Nanobody swaps against a SnoaL-like domain-containing protein

An arginine, with its long side chain and hydrogen-bonding tip, sits on a strand of this SnoaL-like domain-containing protein from Actinomycetes. The site also takes in a helix bearing aromatic residues, a loop rich in proline and glutamate, and a hydrophobic stretch of strand.

Target sequence: MAMTALDHEGIRQLLARYSLALDFGDTATLAACFAPEGRFDETGLPPEPSESQRFEGRPSIAAFAARFYEHTRGTVRHWASQPVVEGDGRDATGVAFLMVLRPGTAPRTGVVLTGVYRDRYTKIDDRWHFAAREFTADPQPGDRETAPADPLVNRFDDFVAGRPYTGEPDE

Starting nanobody (VHH): QVQLQESGGGLVQAGGSLRLSCAASGNTSSIFTMGWYRQAPGKEREFVAGIMFFYTGYADSVKGRFTISRDNAKNTVYLQMNSLKPEDTAVYYCAAGSNGYSLDYWGQGTQVTVSS

A model of the two together, with the target as the first chain:
């Protein structure tokens, strides 16, 4: 079973809908982007990059989204790249870059955070959902610990070497 | 264009507690992260604690003893310091950054002295 053009478009729409819902505080839409038992993970976030967090199921993900909007109040934008997607029309995996911006703030508007999404997608009732979404933040130069000489190299090497994301937790 | 003012420093006995405050003024909408650094005489400035949204982080030497918190309505960050040790004696600086990666603004510092 091969991925169709409509499957690729459905996944692109899923990613776009996620970003808009998260940034605009539409927690019901954000949670509905996930399968009922879907999972969202975060790793590498400053100020404690060695820590990770996991949110399982739509209620937990909606609570995360609400808490996120409470603190951001619409002042950030999640700009994700188009994903590289591999799958069979029912299940798929994807990788996308993320850039988070804070537009319209003085003294400057700029990038406040970068990282990589590693996704697992599943089609339910002919619509694509996240079975899992893992965000890994890039380490920053000048963190308490020495940043890698090229902070994206090790992660990017996995992509280039053809080691696809399976959607399983990194444990 | 952002001003940071620390308060709450002072002299305290070992085992005691202090609460530092750092109030931000000016163009506070540009602040993304806030944190605390400290510098003891003859040593380099070191990270103590930081906060971004609701994410917090601590230096290993203070984990379990210090707690950072933020009141966004007041543009103020706090450092609750418990179980203080003579090794915590330093000037404590508040810092703020416009992103998760850099610190653009610094306070003048407040002295904390822990006597045994």
């Amino acid at each position: 079973m091969a991925m169709t053009a409509l499957d690729h478009e459905g996944i692109r729409q899923l990613l776009a809908r996620y970003s808009l819902a998260l940034d605009f505080g539409d927690t019901a839409t954000l949670a509905a982007c996930f399968a009922p038992e879907g999972r969202f993970d975060e790793t590498g976030l400053p100020p404690e990059p060695s820590e990770s967090q996991r949110f399982e199921g739509r209620p937990s993900i909606a609570a995360f989204a609400a808490r996120f909007y409470e603190h951001t109040r619409g002042t950030v934008r999640h700009w994700a790249s188009q994903p590289v997607v591999e799958g069979d029309g029912r299940d798929a995996t994807g990788v996308a870059f993320l850039m988070v911006l804070r537009p319209g703030t003085a003294p400057r508007t700029g990038v406040v955070l970068t990282g990589v999404y590693r996704d697992r997608y599943t089609k339910i009732d002919d619509r694509w959902h996240f079975a899992a979404r893992e965000f890994t933040a890039d380490p920053q130069p000048g963190d308490r610990e020495t940043a890698p000489a090229d902070p994206l190299v090790n992660r990017f090497d996995d992509f280039v070497a053809g080691r696809p994301y399976t959607g399983e937790p990194d444990e | 264009q952002v001003q940071l003012q620390e308060s709450g420093g002072g002299l305290v006995q070992a085992g005691g507690s202090l609460r530092l405050s750092c109030a931000a003024s000016g163009n506070t909408s540009s602040i993304f992260t806030m944190g605390w650094y400290r510098q003891a005489p003859g040593k380099e400035r070191e990270f103590v604690a930081g906060i971004m949204f609701f994410y917090t982080g601590y230096a290993d030497s203070v984990k379990g003893r210090f707690t950072i918190s933020r009141d966004n309505a007041k543009n103020t960050v706090y450092l609750q310091m418990n179980s203080l040790k003579p090794e915590d004696t330093a000037v404590y600086y508040c810092a703020a950054g416009s992103n998760g990666y850099s610190l653009d603004y610094w306070g003048q510092g407040t002295q904390v002295t822990v006597s045994s």

All structures and outcomes here are computed predictions, with no affinity measurements behind them. Numbering is sequential along each chain and follows no antibody scheme. Each mutant is compared with the parent, the best design so far.

The first swap is T33Q in CDR1, where the binder's Thr33 has no lasting contact with the target. The mutant ranks better and becomes the parent. Gln33 only grazes target Pro46 and Gln140, so its longer reach may help, though the contacts explain little.

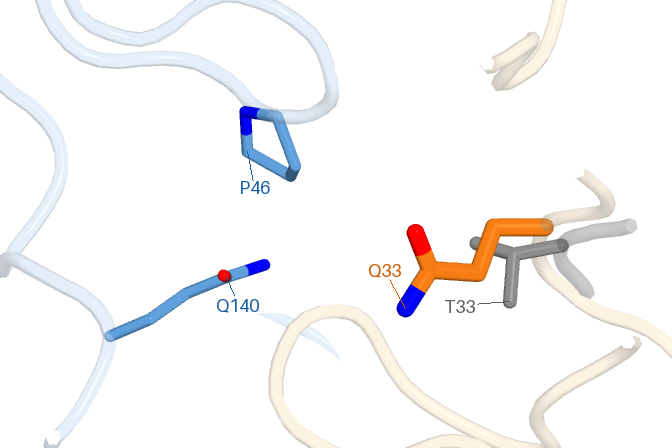
T33Q is shown with the old side chain in gray, the new one in orange, and target Pro46 and Gln140 in blue. Here and below, any dashes link polar atoms that lie close in one sampled model; the discussion ignores those that don't recur across predictions.

Next come F54L, Y55R and G100A. In CDR2, Phe54 lies against target Phe64, Arg67, Phe68 and His71, while Tyr55 hydrogen-bonds to Glu42 and touches Leu45 and Gln53. In CDR3, the Gly100 backbone bonds to target Val112 and Gln140. The modelled interface improves, and all three swaps are kept. Leu54 meets target Phe55 and Arg67, and its backbone bonds to Gln53. Arg55 bonds to the target backbone at Pro46, Glu48 and Glu51, while Ala100 keeps the Val112 bond and touches Pro46. Arginine plausibly suits the loop's carbonyl oxygens, but no swap can be credited alone.

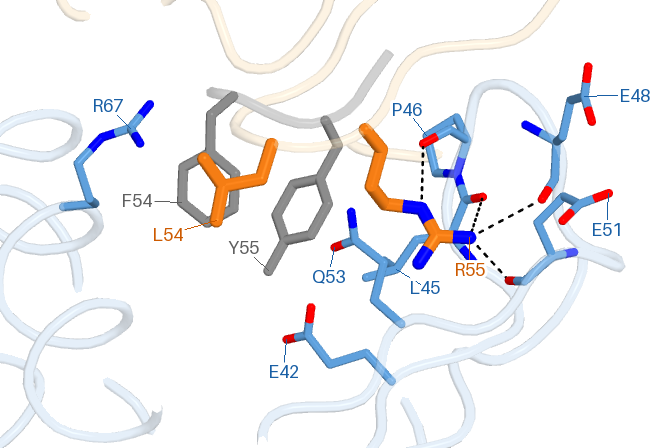
Y55R and F54L appear with target Glu42, Leu45, Pro46, Glu48, Glu51, Gln53 and Arg67.

N27H, G50D and Y101F are tried together. The binder's Asn27 bonds to the backbone of target Ala106, and Gly50 grazes Pro47. Tyr101 rests against target Leu113, Pro139 and Gln140, with hydrogen bonds to Thr114, Asp138 and Gln140. This mutant ranks far worse and is dropped. It cannot be placed reliably on the target, so losing the tyrosine hydroxyl and burying a new charge are only possible causes.

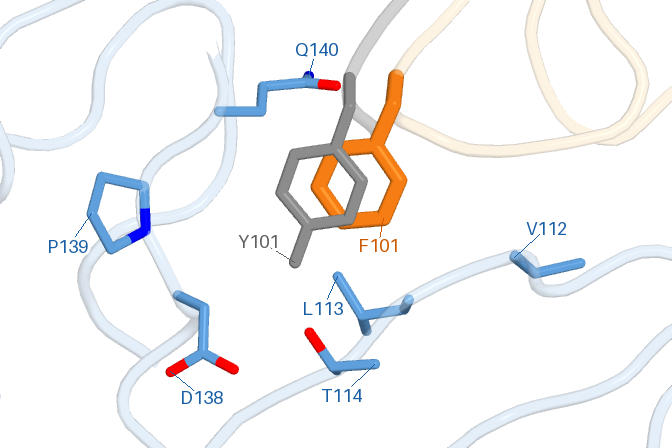
Y101F is drawn beside target Leu113, Thr114, Asp138, Pro139 and Gln140.

F53L alone replaces a CDR2 ring that lies across the target helix at Phe64, Arg67, Phe68 and His71. The mutant is predicted to bind more weakly, so the parent stays. Leu53 touches only Phe68 and His71, and the binder's Phe32 loses target Pro46. In this setting the smaller side chain seems to cover less of the helix, although neighbouring Leu54 picks up Phe64.

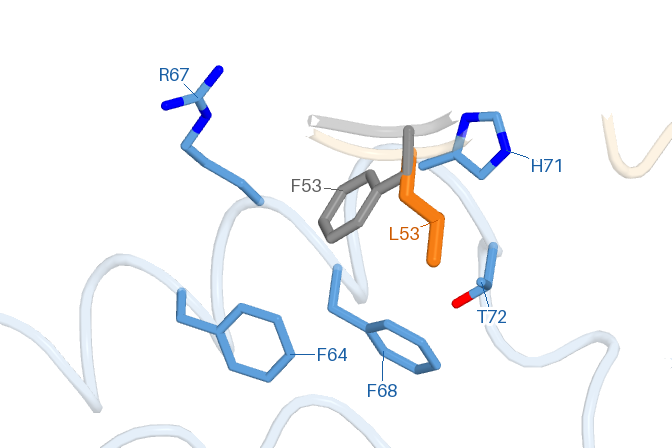
F53L faces target Phe64, Arg67, Phe68, His71 and Thr72.

F53L is then combined with M52Y and Y58F. Besides Phe53 on the helix, this changes Met52, which touches target Leu45 and Pro46, and Tyr58, whose backbone bonds to target Glu48. The combination ranks better and is the new parent. Tyr52 rests on Leu45, Phe58 keeps the backbone bond, and Leu53 now reaches the same helix residues as the ring did. The backbones of binder Phe32 and Asn72 gain bonds to target His71 and Arg73, respectively. Since F53L alone is unfavourable, one or both companions probably reseat the binder so that leucine fits.

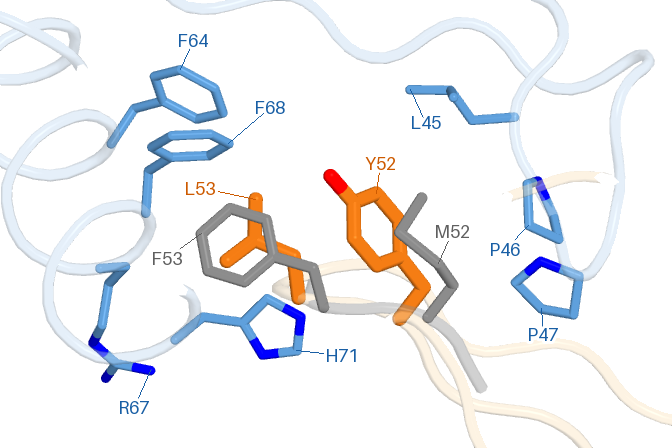
F53L and M52Y are shown with target Leu45, Pro46, Phe64, Arg67, Phe68 and His71.

The next mutant carries L53G, R55S and Y101R. In the parent, Leu53 covers the helix, Arg55 bonds to the target backbone at Glu42 and Glu51, and Tyr101 does so at Thr114 and Asp138. The set is predicted to be very harmful and is discarded. No dependable model of the complex emerges, perhaps because separate anchors are disturbed at once.

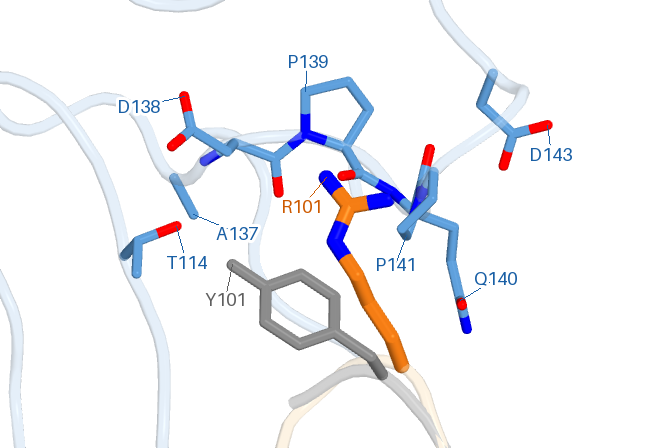
Y101R, laid onto the parent's pose, appears near target Thr114, Asp138, Pro139 and Gln140.

L54F restores the starting residue where Leu54 touches target Phe55 and Arg67 and bonds through its backbone to Gln53. The modelled interface deteriorates, and leucine stays. Phe54 keeps those contacts and even adds target Phe64, so the contacts do not explain the result. The rigid ring may simply fit less comfortably.

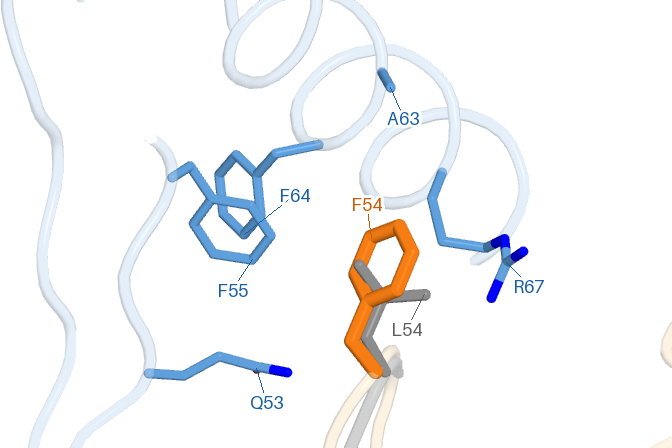
L54F sits beside target Gln53, Phe55, Phe64 and Arg67.

S29D, R55Y and G57M follow. The binder's Ser29 brushes target Thr75 and Arg102, Gly57 brushes Pro47 and Glu48, and Arg55 lies along Leu45 and Gln53 while bonding to the target backbone. The mutant ranks far worse and is set aside. Its placement is uncertain, but lost arginine bonds or crowding by methionine could contribute.

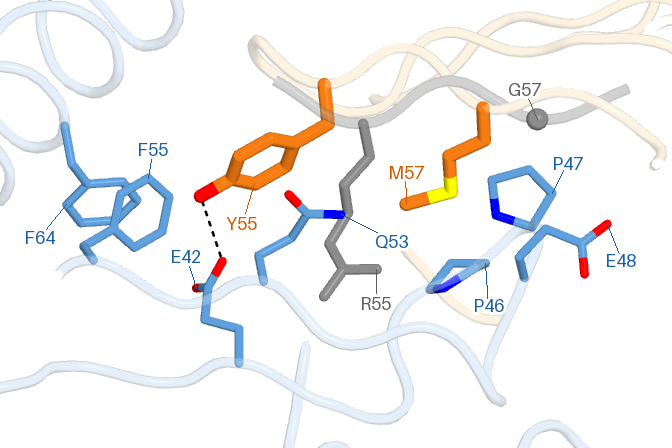
R55Y and G57M are drawn with target Glu42, Pro46, Pro47, Glu48 and Gln53.

L53M, T56Y and Y101A alter the leucine on the helix, a threonine that skims target Pro47 and Glu51, and the tyrosine against target Leu113, Pro139 and Gln140. Binding is predicted to be much weaker, leaving the parent in place. There is no trustworthy pose to inspect. Removal of the tyrosine ring is a reasonable suspect, though the other swaps may matter too.

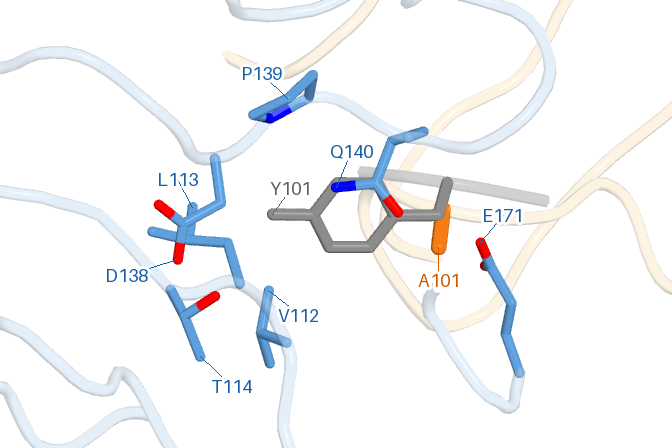
Y101A appears with target Leu113, Thr114, Asp138, Pro139 and Gln140.

Another mutant joins S30F, F32V and F58V. The backbones of Ser30 and Phe58 bond to target Arg102 and Glu48, respectively, while Phe32 spans target Pro46, Val112 and Leu113. The modelled interface deteriorates sharply, and nothing is kept. Phe30 adds packing against target Arg102, Ala106 and Pro107, but Val32 reaches only Val112 and Val58 scarcely meets Glu48. The binder's Leu53 also loses Phe64 and Arg67, suggesting a shift that the added packing cannot offset.

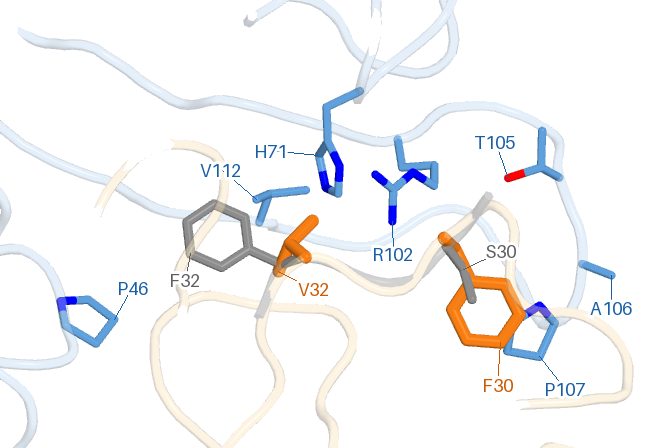
F32V and S30F are shown with target Pro46, Arg102, Ala106, Pro107 and Val112.

S30H, Y101R and S102T change the serine bonded to target Arg102, the tyrosine bonded to target Thr114 and Asp138, and a CDR3 serine with no persistent contact. This mutant ranks far worse and is dropped. His30 keeps its backbone bond and adds packing on Arg102 and Ala106, but Arg101 engages only target Gln140. A flexible, charged chain probably substitutes poorly for the ring and hydroxyl.

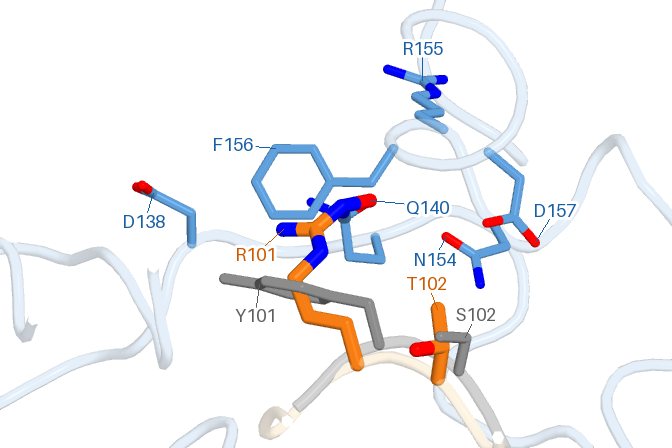
Y101R and S102T, with the parent laid onto the mutant's pose, appear near target Asp138, Gln140 and Asn154 to Asp157.

S30G, F32A and S98A replace two serines whose backbones bond to target Arg102, along with the ring on target Pro46, Val112 and Leu113. Together they are predicted to be strongly harmful, so the parent remains. Gly30 retains its bond, while Ala32 and Ala98 make only glancing contact. Binder Leu53 slips from Phe64 and Arg67, as in the Val32 mutant. Phe32 may therefore seat the whole binder, although both mutants also change Ser30.

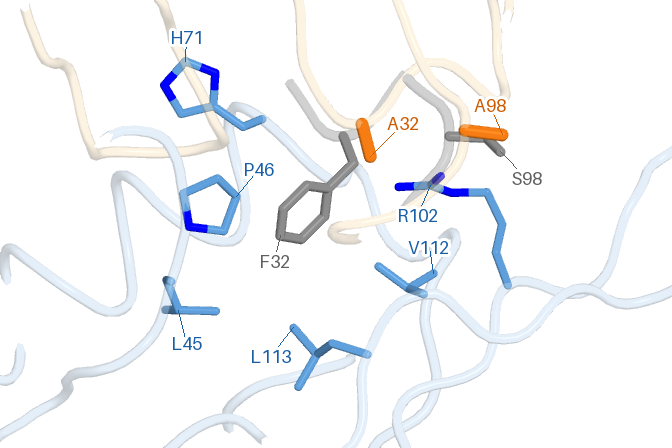
F32A and S98A are drawn with target Pro46, His71, Arg102, Val112 and Leu113.

R55K, F58G and Y101T come next. Arg55 bonds to target Glu42 and Glu51, Phe58 to Glu48, and Tyr101 to Thr114 and Asp138. The mutant is predicted to bind far more weakly and is not retained. Lys55 engages the target loop extensively and Gly58 keeps the backbone bond, but Thr101 touches only Gln140, and Leu53 loses part of the helix. Those losses look the likelier cause.

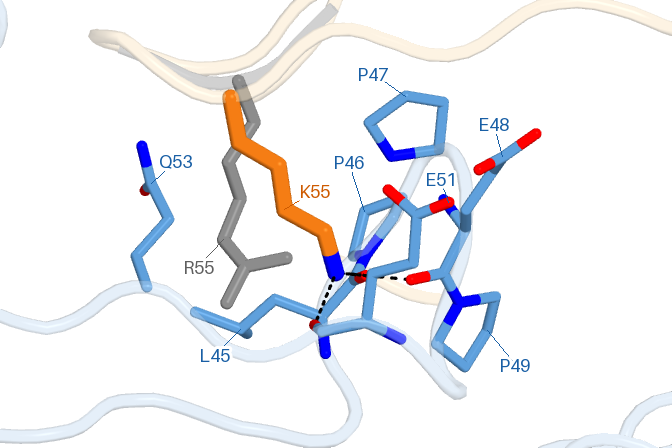
R55K lies by target Leu45, Pro46, Pro47, Glu48, Glu51 and Gln53.

I31Y alone changes a CDR1 residue in light contact with target His71 and Arg102. It ranks far worse, and isoleucine stays. Tyr31 finds no stable partner, while binder Phe32 and Asn72 lose their bonds to target His71 and Arg73, and Leu53 loses Phe64. The effect seems indirect, perhaps through the shape of CDR1.

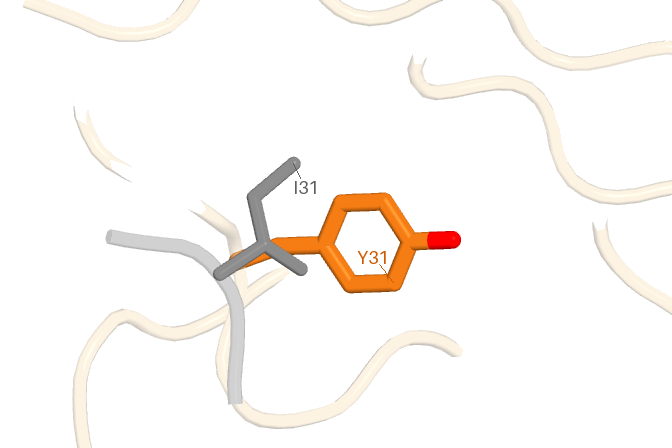
I31Y is shown with no target residue near enough to draw.

S29Y, Y52F and L54G replace a serine grazing target Thr75 and Arg102, a tyrosine on target Leu45, and a leucine on target Phe55 and Arg67. The modelled interface deteriorates greatly, and the parent stands. Tyr29 reaches target Thr105, Phe52 moves onto Pro46, Val112 and Leu113, and the Gly54 backbone bonds to His71. Meanwhile binder Ser30 loses its Arg102 bond, and Phe32 loses its Pro46 contact and His71 bond. The binder appears to settle into a less favourable arrangement.

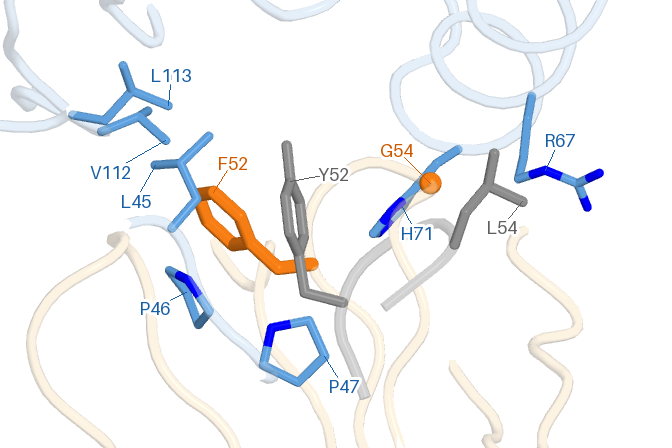
Y52F and L54G appear with target Leu45, Pro46, Arg67, His71, Val112 and Leu113.

The best design carries T33Q, M52Y, F53L, F54L, Y55R, Y58F and G100A. It ranks far better than the start, and its interface is predicted with confidence.

Final sequence: QVQLQESGGGLVQAGGSLRLSCAASGNTSSIFQMGWYRQAPGKEREFVAGIYLLRTGFADSVKGRFTISRDNAKNTVYLQMNSLKPEDTAVYYCAAGSNAYSLDYWGQGTQVTVSS

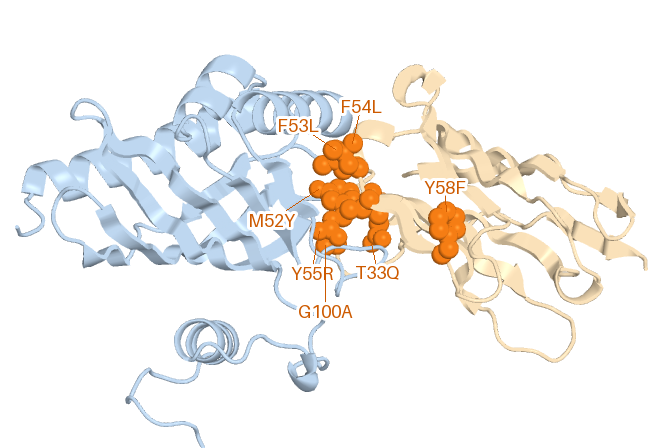
The final complex shows the target in pale blue and the binder in pale orange, with side chains that differ from the start as orange spheres.

The predictions favour a binder that holds the target's helix, loop and strands together. They favour phenylalanine at binder position 32, bridging target Pro46, Val112 and Leu113, and tyrosine at 101, packing against target Leu113, Pro139 and Gln140 while bonding to nearby backbone. Arginine at 55 suits the target backbone around Glu42 and Glu51. These preferences are inferred from combined swaps. Single swaps support glutamine over threonine at 33, leucine over phenylalanine at 54, and isoleucine over tyrosine at 31. Position 53 calls for a hydrophobic side chain covering the helix, with leucine favoured only in the company of Tyr52 and Phe58. Backbone bonds from binder Ser30 and Ser98 to target Arg102, Phe58 to Glu48, and Ala100 to Val112 round out the interface. The predictions argue against shrinking Phe32, replacing Tyr101, enlarging Ile31, or gaining peripheral contacts at the expense of the helix.